# A nanobody against a bacterial DUF2249 protein, swap by swap

The starting design was a 120-residue nanobody (VHH), modelled against a bacterial DUF2249 domain-containing protein. Every structure and binding outcome described here was computed rather than measured.

Target sequence: MSAPPDLVVDGRGLEPPEPMELVLAALDGLQPGQRIRFLIHRQPYPLYDILRRYRYQYETTALADGNFEILISGP

Starting nanobody: QGQLVESGGGLVQPGGSLRLSCADAGSTFGISTLGWYRQAPGKERELVARITLGGITYYADFVKGRFTISRDNAKSTLYLQMNSLKPEDTAMYYCAKIVITEEQPVKPYWGQGTRVTVSA

Here is the predicted structure of the unmutated complex.
């Protein structure tokens, strides 16, 4: 079975708490083998604590425009 | 994508009950995580309850035991049963639909809100 396509969560330009709530909703709906591509205008440090606690993997990339992309995959 | 319409708010005495409804005219209800949020004057909007595609529920600590979230996918309607209401529950209540799909970025849709006032 092939992995499902990535879920894209675009939080750029959104005010708290909306970006966090979108990514948490995406995590609740995440299928086995699926990743989330989270786009945001600043590093989401509180999210990293949550991801580590529940043993998700993540990789953060700083984008040329000053935004960030966090690739999140399941345990 | 549809518009979300909340109803069921009103004025109620402490200890009373209300049932909020949120009807979705759109086609994405069944692929969405749904939630109720509230905002009191001068405060930030906060989660009250969330229900996943699979029916798993989450409640904010302040709500535990008093409110029940449920969804009826056949009617595309989200509910919040609120019991044992307190004055601190006074707020504008919003439903939210967060559409979970690979075909577009994950995106929230908000209703216009329904007012709940709990006063002696």
């Amino acid at each position: 079975m092939s992995a499902p396509p990535d879920l894209v969560v675009d939080g750029r330009g959104l005010e708290p708490p909306e970006p966090m709530e979108l990514v948490l909703a995406a995590l609740d709906g995440l299928q086995p083998g699926q990743r989330i591509r989270f786009l945001i205008h600043r590093q989401p440090y509180p999210l990293y604590d949550i991801l580590r606690r529940y043993r998700y993997q993540y990789e953060t990339t700083a984008l040329a425009d000053g935004n960030f992309e966090i690739l999140i995959s399941g345990p | 994508q549809g518009q979300l319409v909340e109803s069921g708010g009103g004025l109620v005495q402490p200890g009373g009950s209300l049932r909020l409804s949120c009807a979705d005219a759109g086609s994405t209800f069944g692929i969405s995580t749904l939630g109720w949020y509230r905002q009191a004057p001068g405060k930030e909007r906060e989660l009250v309850a969330r229900i996943t595609l699979g029916g798993i529920t989450y409640y904010a600590d302040f709500v535990k035991g008093r409110f029940t979230i449920s969804r009826d996918n056949a009617k595309s309607t989200l509910y919040l049963q609120m019991n044992s209401l307190k004055p601190e529950d006074t707020a504008m209540y919003y439903c939210a639909k967060i559409v979970i799909t690979e075909e577009q970025p994950v995106k929230p849709y908000w209703g216009q809100g329904t007012r709940v006032t709990v006063s002696a």

Residues are numbered sequentially along each chain, without an antibody scheme. The nanobody's CDR3 loop lay along a target strand, with Val106 making a backbone hydrogen bond to the target's Val8 and Ile100 resting on the target's Leu7. Nearby, the binder's Ile98 and Pro108 met a target helix carrying Glu18, Leu22 and Ala25. The binder also reached that helix through Thr33 in CDR1, Tyr37 in the framework, and Arg50 and Thr52 in CDR2.

Each trial was compared with the reference, meaning the best design up to that point.

1. Arg50Tyr replaced an arginine that formed a salt bridge with the target's Asp28. Its predicted effect on binding: probable impairment. The variant could not be placed on the target with confidence, so its contacts are unknown, but a neutral ring presumably suited this acidic helix less than a positive charge did.

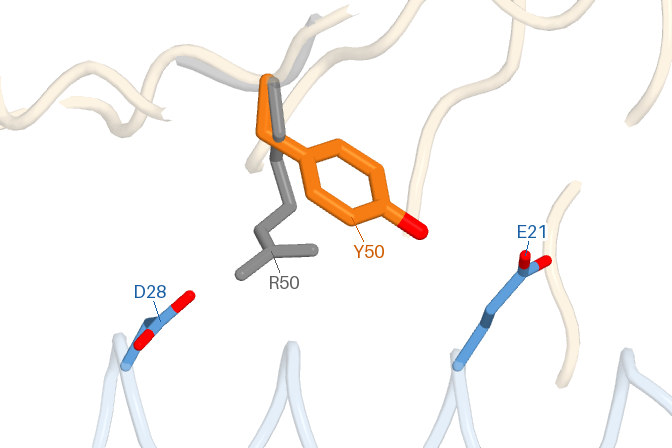
Arg50Tyr laid onto the reference pose near target Glu21 and Asp28, with the old side chain gray, the new one orange and target residues blue. Each close-up shows one of several predicted models, with close polar atoms joined by dashes; the description keeps to bonds found in a majority of the models.

2. Pro108Ala changed a CDR3 proline that sat against the target's Glu18 and Leu22. The thing to know about this swap is that it greatly strengthened the predicted interaction, and the variant became the reference. Alanine only grazed those two residues, but the binder's Tyr37 gained contact with the target's Pro17, and framework Trp110 now leaned on the target's Glu18 and hydrogen-bonded to it. Removing the rigid ring may have let the framework settle closer.

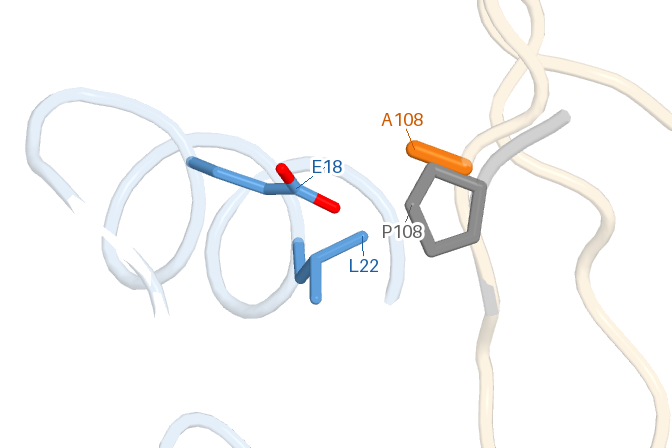
Pro108Ala beside target Glu18 and Leu22.

3. Val106Trp altered the CDR3 residue that paired its backbone with the target's Val8 and touched Val9. In simulations of the complex, this variant was predicted to bind far less favorably than the reference. No reliable pose emerged. Tryptophan was probably too bulky for a spot where two backbones had to approach closely.

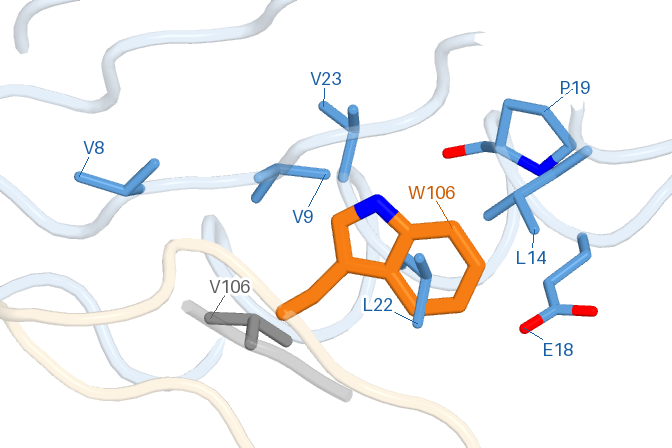
Val106Trp laid onto the reference pose, with target residues including Val8, Val9 and Leu22.

4. Glu102Met replaced a CDR3 glutamate that, in the reference, touched the target's Pro5 and hydrogen-bonded to its Gln31 and Gln34. With this swap, the binder was expected to bind much less tightly. Methionine kept only the Pro5 contact. The lost bonds may have contributed, as may the cost of putting a long, greasy side chain among polar neighbors.

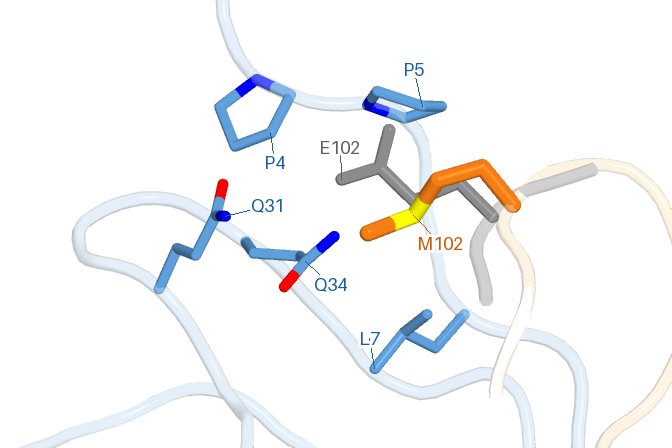
Glu102Met with target residues including Pro5, Gln31 and Gln34.

5. Leu53Arg/Glu102Ser changed the same glutamate along with a CDR2 leucine that brushed the target's Asp28. Binding was expected to be stronger than the reference's, and both swaps were carried forward. Arg53 just reached the target's Gly29, while Ser102 kept the contact with the target's Pro5 and made neither glutamine bond. Those bonds were evidently dispensable in this pairing, but the contacts don't explain the gain, and neither swap can be credited alone.

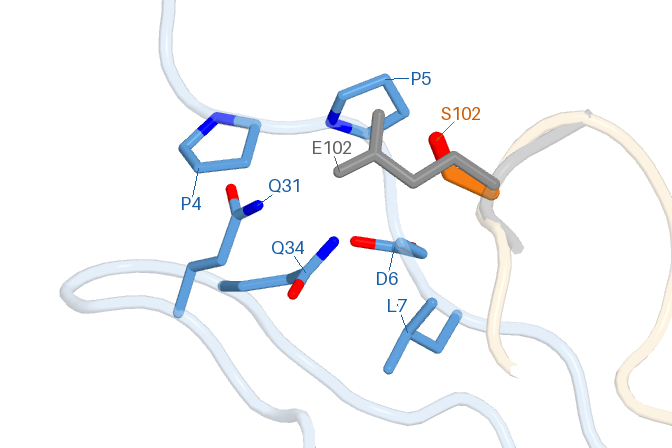
Glu102Ser with target residues including Pro5, Gln31 and Gln34.

6. Thr33Asp put an acid in place of the CDR1 threonine resting on the target's Ala25. Predicted affinity was roughly maintained, and the reference stayed. Aspartate kept that contact but sat near the like charge of the target's Asp28, while framework Arg45 picked up the target's Pro17. A small repulsion and a small gain may have cancelled.

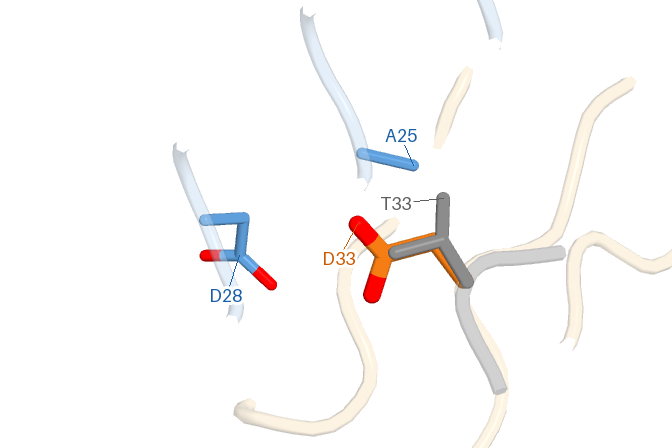
Thr33Asp beside target Ala25 and Asp28.

7. Arg53Lys exchanged the arginine that skimmed the target's Gly29 for another positive residue. The computed verdict on binding: probable impairment. Lysine made no lasting contact with the target. Charge alone seemed insufficient, and arginine's longer reach may have helped, though so faint a contact is thin evidence.

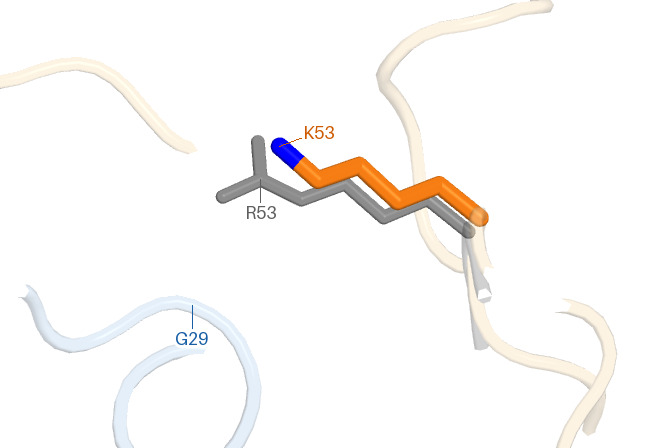
Arg53Lys near target Gly29.

8. Ile98His changed a CDR3 residue nestled against Glu21, Leu22 and Ala25 on the target helix. The swap sharply weakened the modelled interaction. Histidine kept the latter two contacts, but the binder's Tyr37 lost its contact with target Pro17 and its hydrogen bond to target Glu21, and the binder's Trp110 stopped packing against target Glu18. A flat, polar ring probably fitted this hydrophobic patch poorly and unsettled its neighbors.

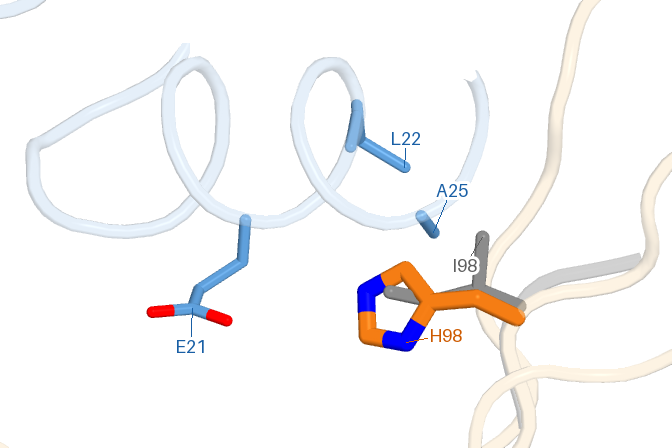
Ile98His against target Glu21, Leu22 and Ala25.

9. Arg50Asn replaced the CDR2 arginine whose salt bridge, in the current reference, went to the target's Glu21. The variant's modelled binding was far less favorable. Asparagine still hydrogen-bonded to Glu21, but a neutral bond was apparently a poor substitute for a charge pair. Together with the tyrosine result, this pointed to a need for a long, positive side chain.

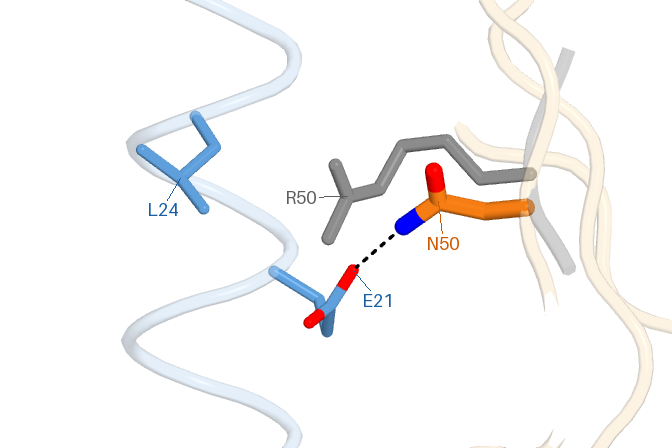
Arg50Asn beside target Glu21 and Leu24.

10. Ile98Val trimmed one carbon from the isoleucine lying on the target's Glu21, Leu22 and Ala25. With it, the binder was predicted to bind much less tightly. Valine no longer reached Glu21, and the binder's Tyr37 lost the target's Pro17. Since valine is also hydrophobic and branched, the position seemed to depend on isoleucine's particular size and shape.

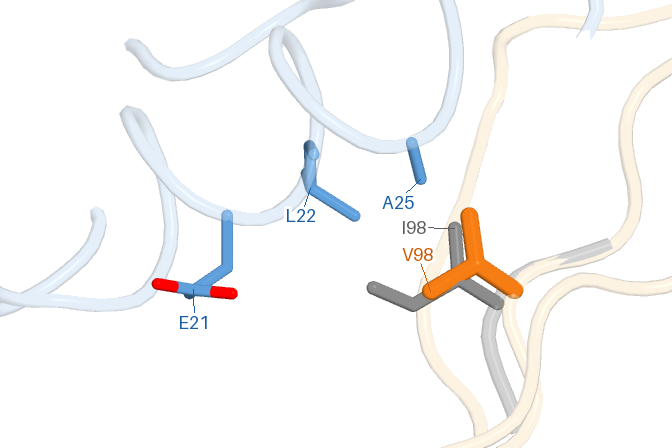
Ile98Val against target Glu21, Leu22 and Ala25.

11. Pro105Ile replaced a CDR3 proline that rested on the target's Val8. Expected binding was stronger than the reference's, and this variant took its place. Isoleucine hardly touched Val8, but the binder's Gln104 gained the target's Pro5 and Leu7, and framework Arg45 gained the target's Pro17. Meanwhile, the binder's Ile100 and Ser102 let go of target Ala25 and Pro5, respectively. The benefit probably came from the loop resettling once the proline was gone.

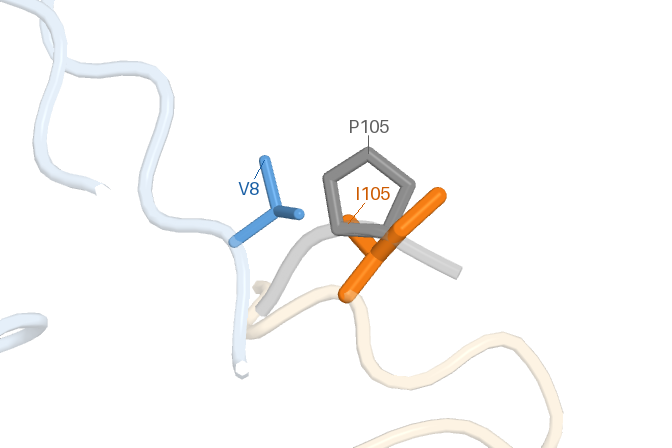
Pro105Ile beside target Val8.

12. Thr52Leu enlarged a CDR2 residue lying against the target's Asp28. Computed affinity held about level, so the swap was not kept. Leucine made the same contact, suggesting that neither threonine's hydroxyl nor extra hydrophobic bulk counted for much beside this acid.

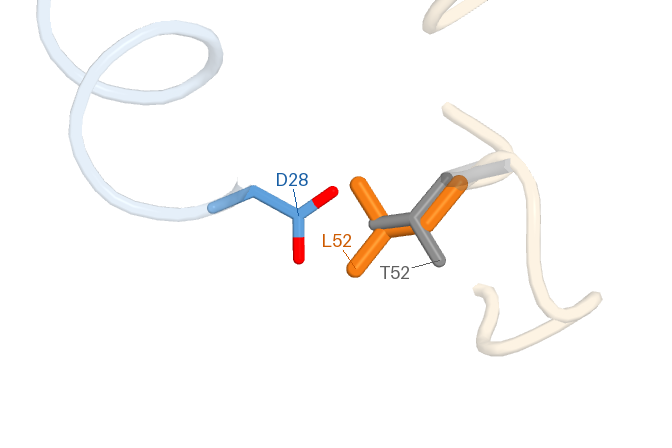
Thr52Leu beside target Asp28.

13. Gln104Leu changed a CDR3 glutamine that touched the target's Pro5 and Leu7 and shared a backbone hydrogen bond with its Val8. The prediction for binding: a probable wash, leaving the reference in place. Leucine preserved all of these contacts, and a greasier side chain apparently added little to them.

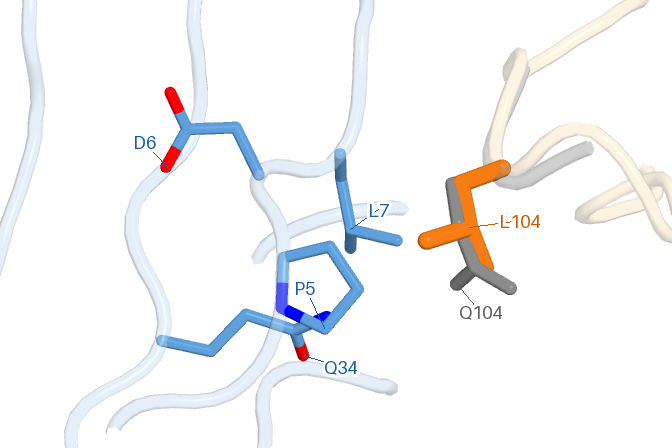
Gln104Leu with target Pro5, Asp6, Leu7 and Gln34.

14. Gly54Asp/Gln104Leu combined that swap along the target strand with a change to a CDR2 glycine that had no regular target partner. The thing to know about this pair is that it left the predicted interaction essentially alone, and neither swap was kept. Asp54 found no partner either, and Leu104 again matched glutamine's contacts. The added charge probably lay too far out to matter.

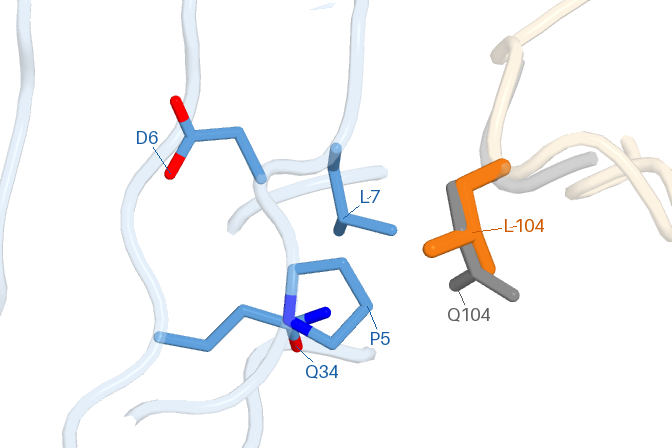
The Gln104Leu half of the pair, with target Pro5, Asp6, Leu7 and Gln34.

15. Ile100Leu moved the branch point of a CDR3 side chain resting on the target's Leu7. The variant was predicted to bind less favorably than the reference. Leucine still touched Leu7, so the contacts don't explain the drop. Isoleucine's branching close to the backbone may have better supported the loop's shape.

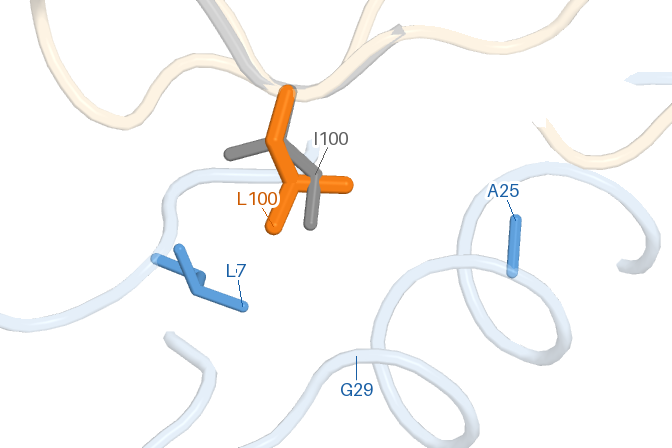
Ile100Leu with target Leu7, Ala25 and Gly29.

16. Gly30Ser/Gln104Gly changed a CDR1 glycine with no persistent target contact and removed the side chain lying on the target's Pro5 and Leu7. The binder was expected to bind about as tightly, and the reference stood. Gly104 lost that packing but kept the backbone bond to the target's Val8, which the binder's Ile105 now pressed against. Position 104 seemed to contribute mainly through its backbone, though its neighbor may have compensated.

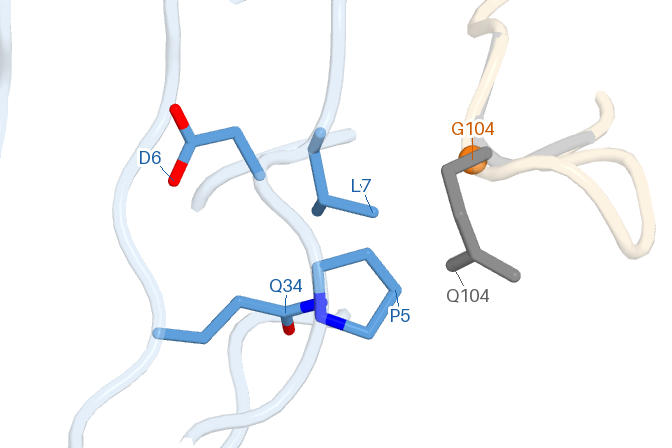
Gln104Gly with target Pro5, Asp6, Leu7 and Gln34.

17. Lys107Val replaced a CDR3 lysine that only grazed the target's Leu22. For this variant, expected binding was far weaker than the reference's. It gave no trustworthy pose, and the old contact was too slight to explain the loss. Lysine may have complemented the acidic helix from a distance, or valine may have distorted the loop.

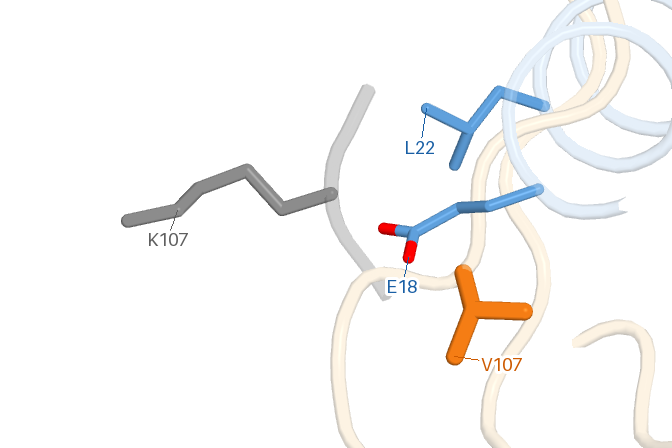
Lys107Val laid onto the reference pose near target Glu18 and Leu22.

18. Gly30Ser/Gln104Leu paired swaps at the unengaged CDR1 glycine and the glutamine lying along the target's Pro5, Leu7 and Val8. Predicted affinity was more or less maintained, and the reference was unchanged. Ser30 made no stable contact and Leu104 retained glutamine's partners, again suggesting that both positions were tolerant.

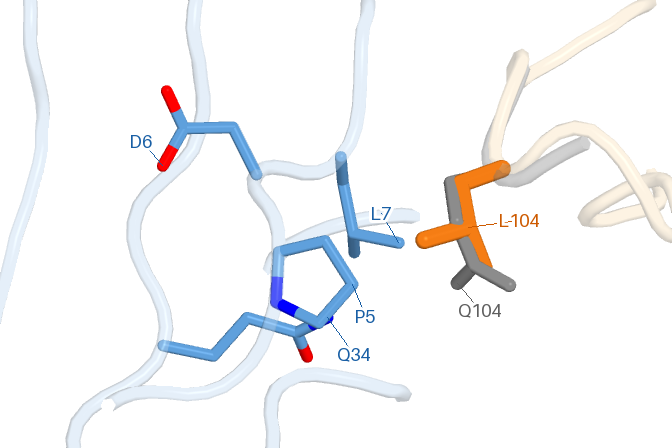
Gln104Leu from this pair, near target Pro5, Asp6, Leu7 and Gln34.

19. Arg53Tyr/Ala108His replaced an arginine that now brushed the target's Asp28 and an alanine that now sat against its Glu18. The modelled effect on binding: probable impairment, and a large one. The variant's placement was too uncertain to read contacts from. Histidine may have crowded the helix, and losing arginine's charge may have hurt, but the two effects could not be separated.

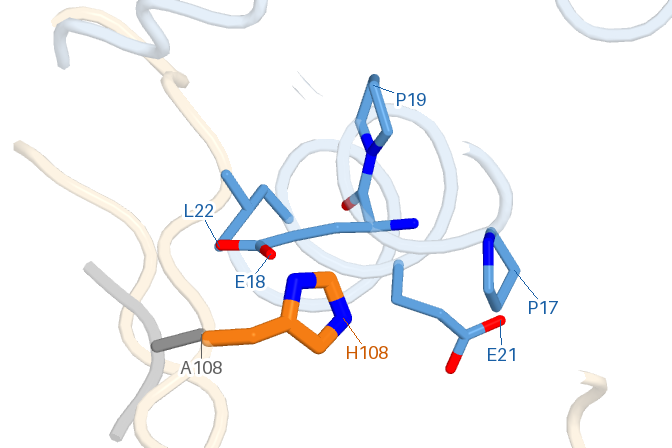
Ala108His laid onto the reference pose, with target residues including Glu18, Glu21 and Leu22.

The best design overall came from trial 11 and carried Leu53Arg/Glu102Ser/Pro105Ile/Pro108Ala. It was predicted to bind far better than the start, with a confidently modelled interface.

Final nanobody: QGQLVESGGGLVQPGGSLRLSCADAGSTFGISTLGWYRQAPGKERELVARITRGGITYYADFVKGRFTISRDNAKSTLYLQMNSLKPEDTAMYYCAKIVITSEQIVKAYWGQGTRVTVSA

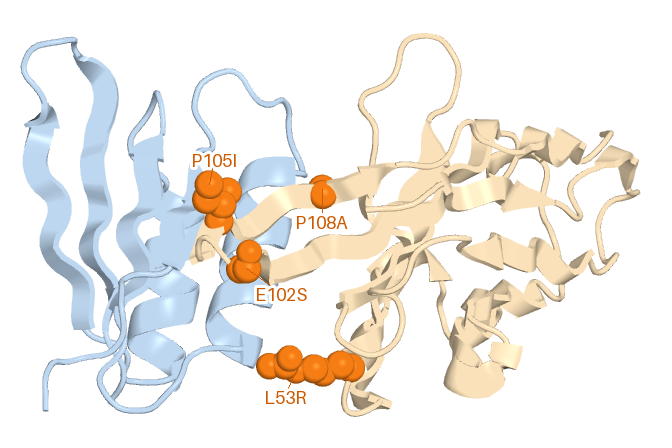
The whole final complex, with the target pale blue, the binder pale orange and side chains that differ from the start as orange spheres.

The predictions favored a binder that held the target's strand and helix together. Along the strand, binder positions 104 and 106 made backbone bonds to the target's Val8. Position 104 accepted glutamine, leucine or glycine, whereas 106 favored compact valine over tryptophan. Isoleucine was preferred at binder position 100, against the target's Leu7, and especially at 98, against the helix. Even close relatives fared worse at both.

Along the acidic helix, the predictions favored the binder's Arg50 and Tyr37 engaging the target's Glu21, with a small alanine at binder position 108 and framework Trp110 meeting the target's Glu18. Elsewhere on the binder, they favored lysine at 107, isoleucine over proline at 105, and arginine at 53 together with serine at 102, while the swaps tried at 30, 33, 52 and 54 made little difference. They argued against neutral residues at 50, methionine at 102, valine at 107, and bulky rings at 106 and possibly 108.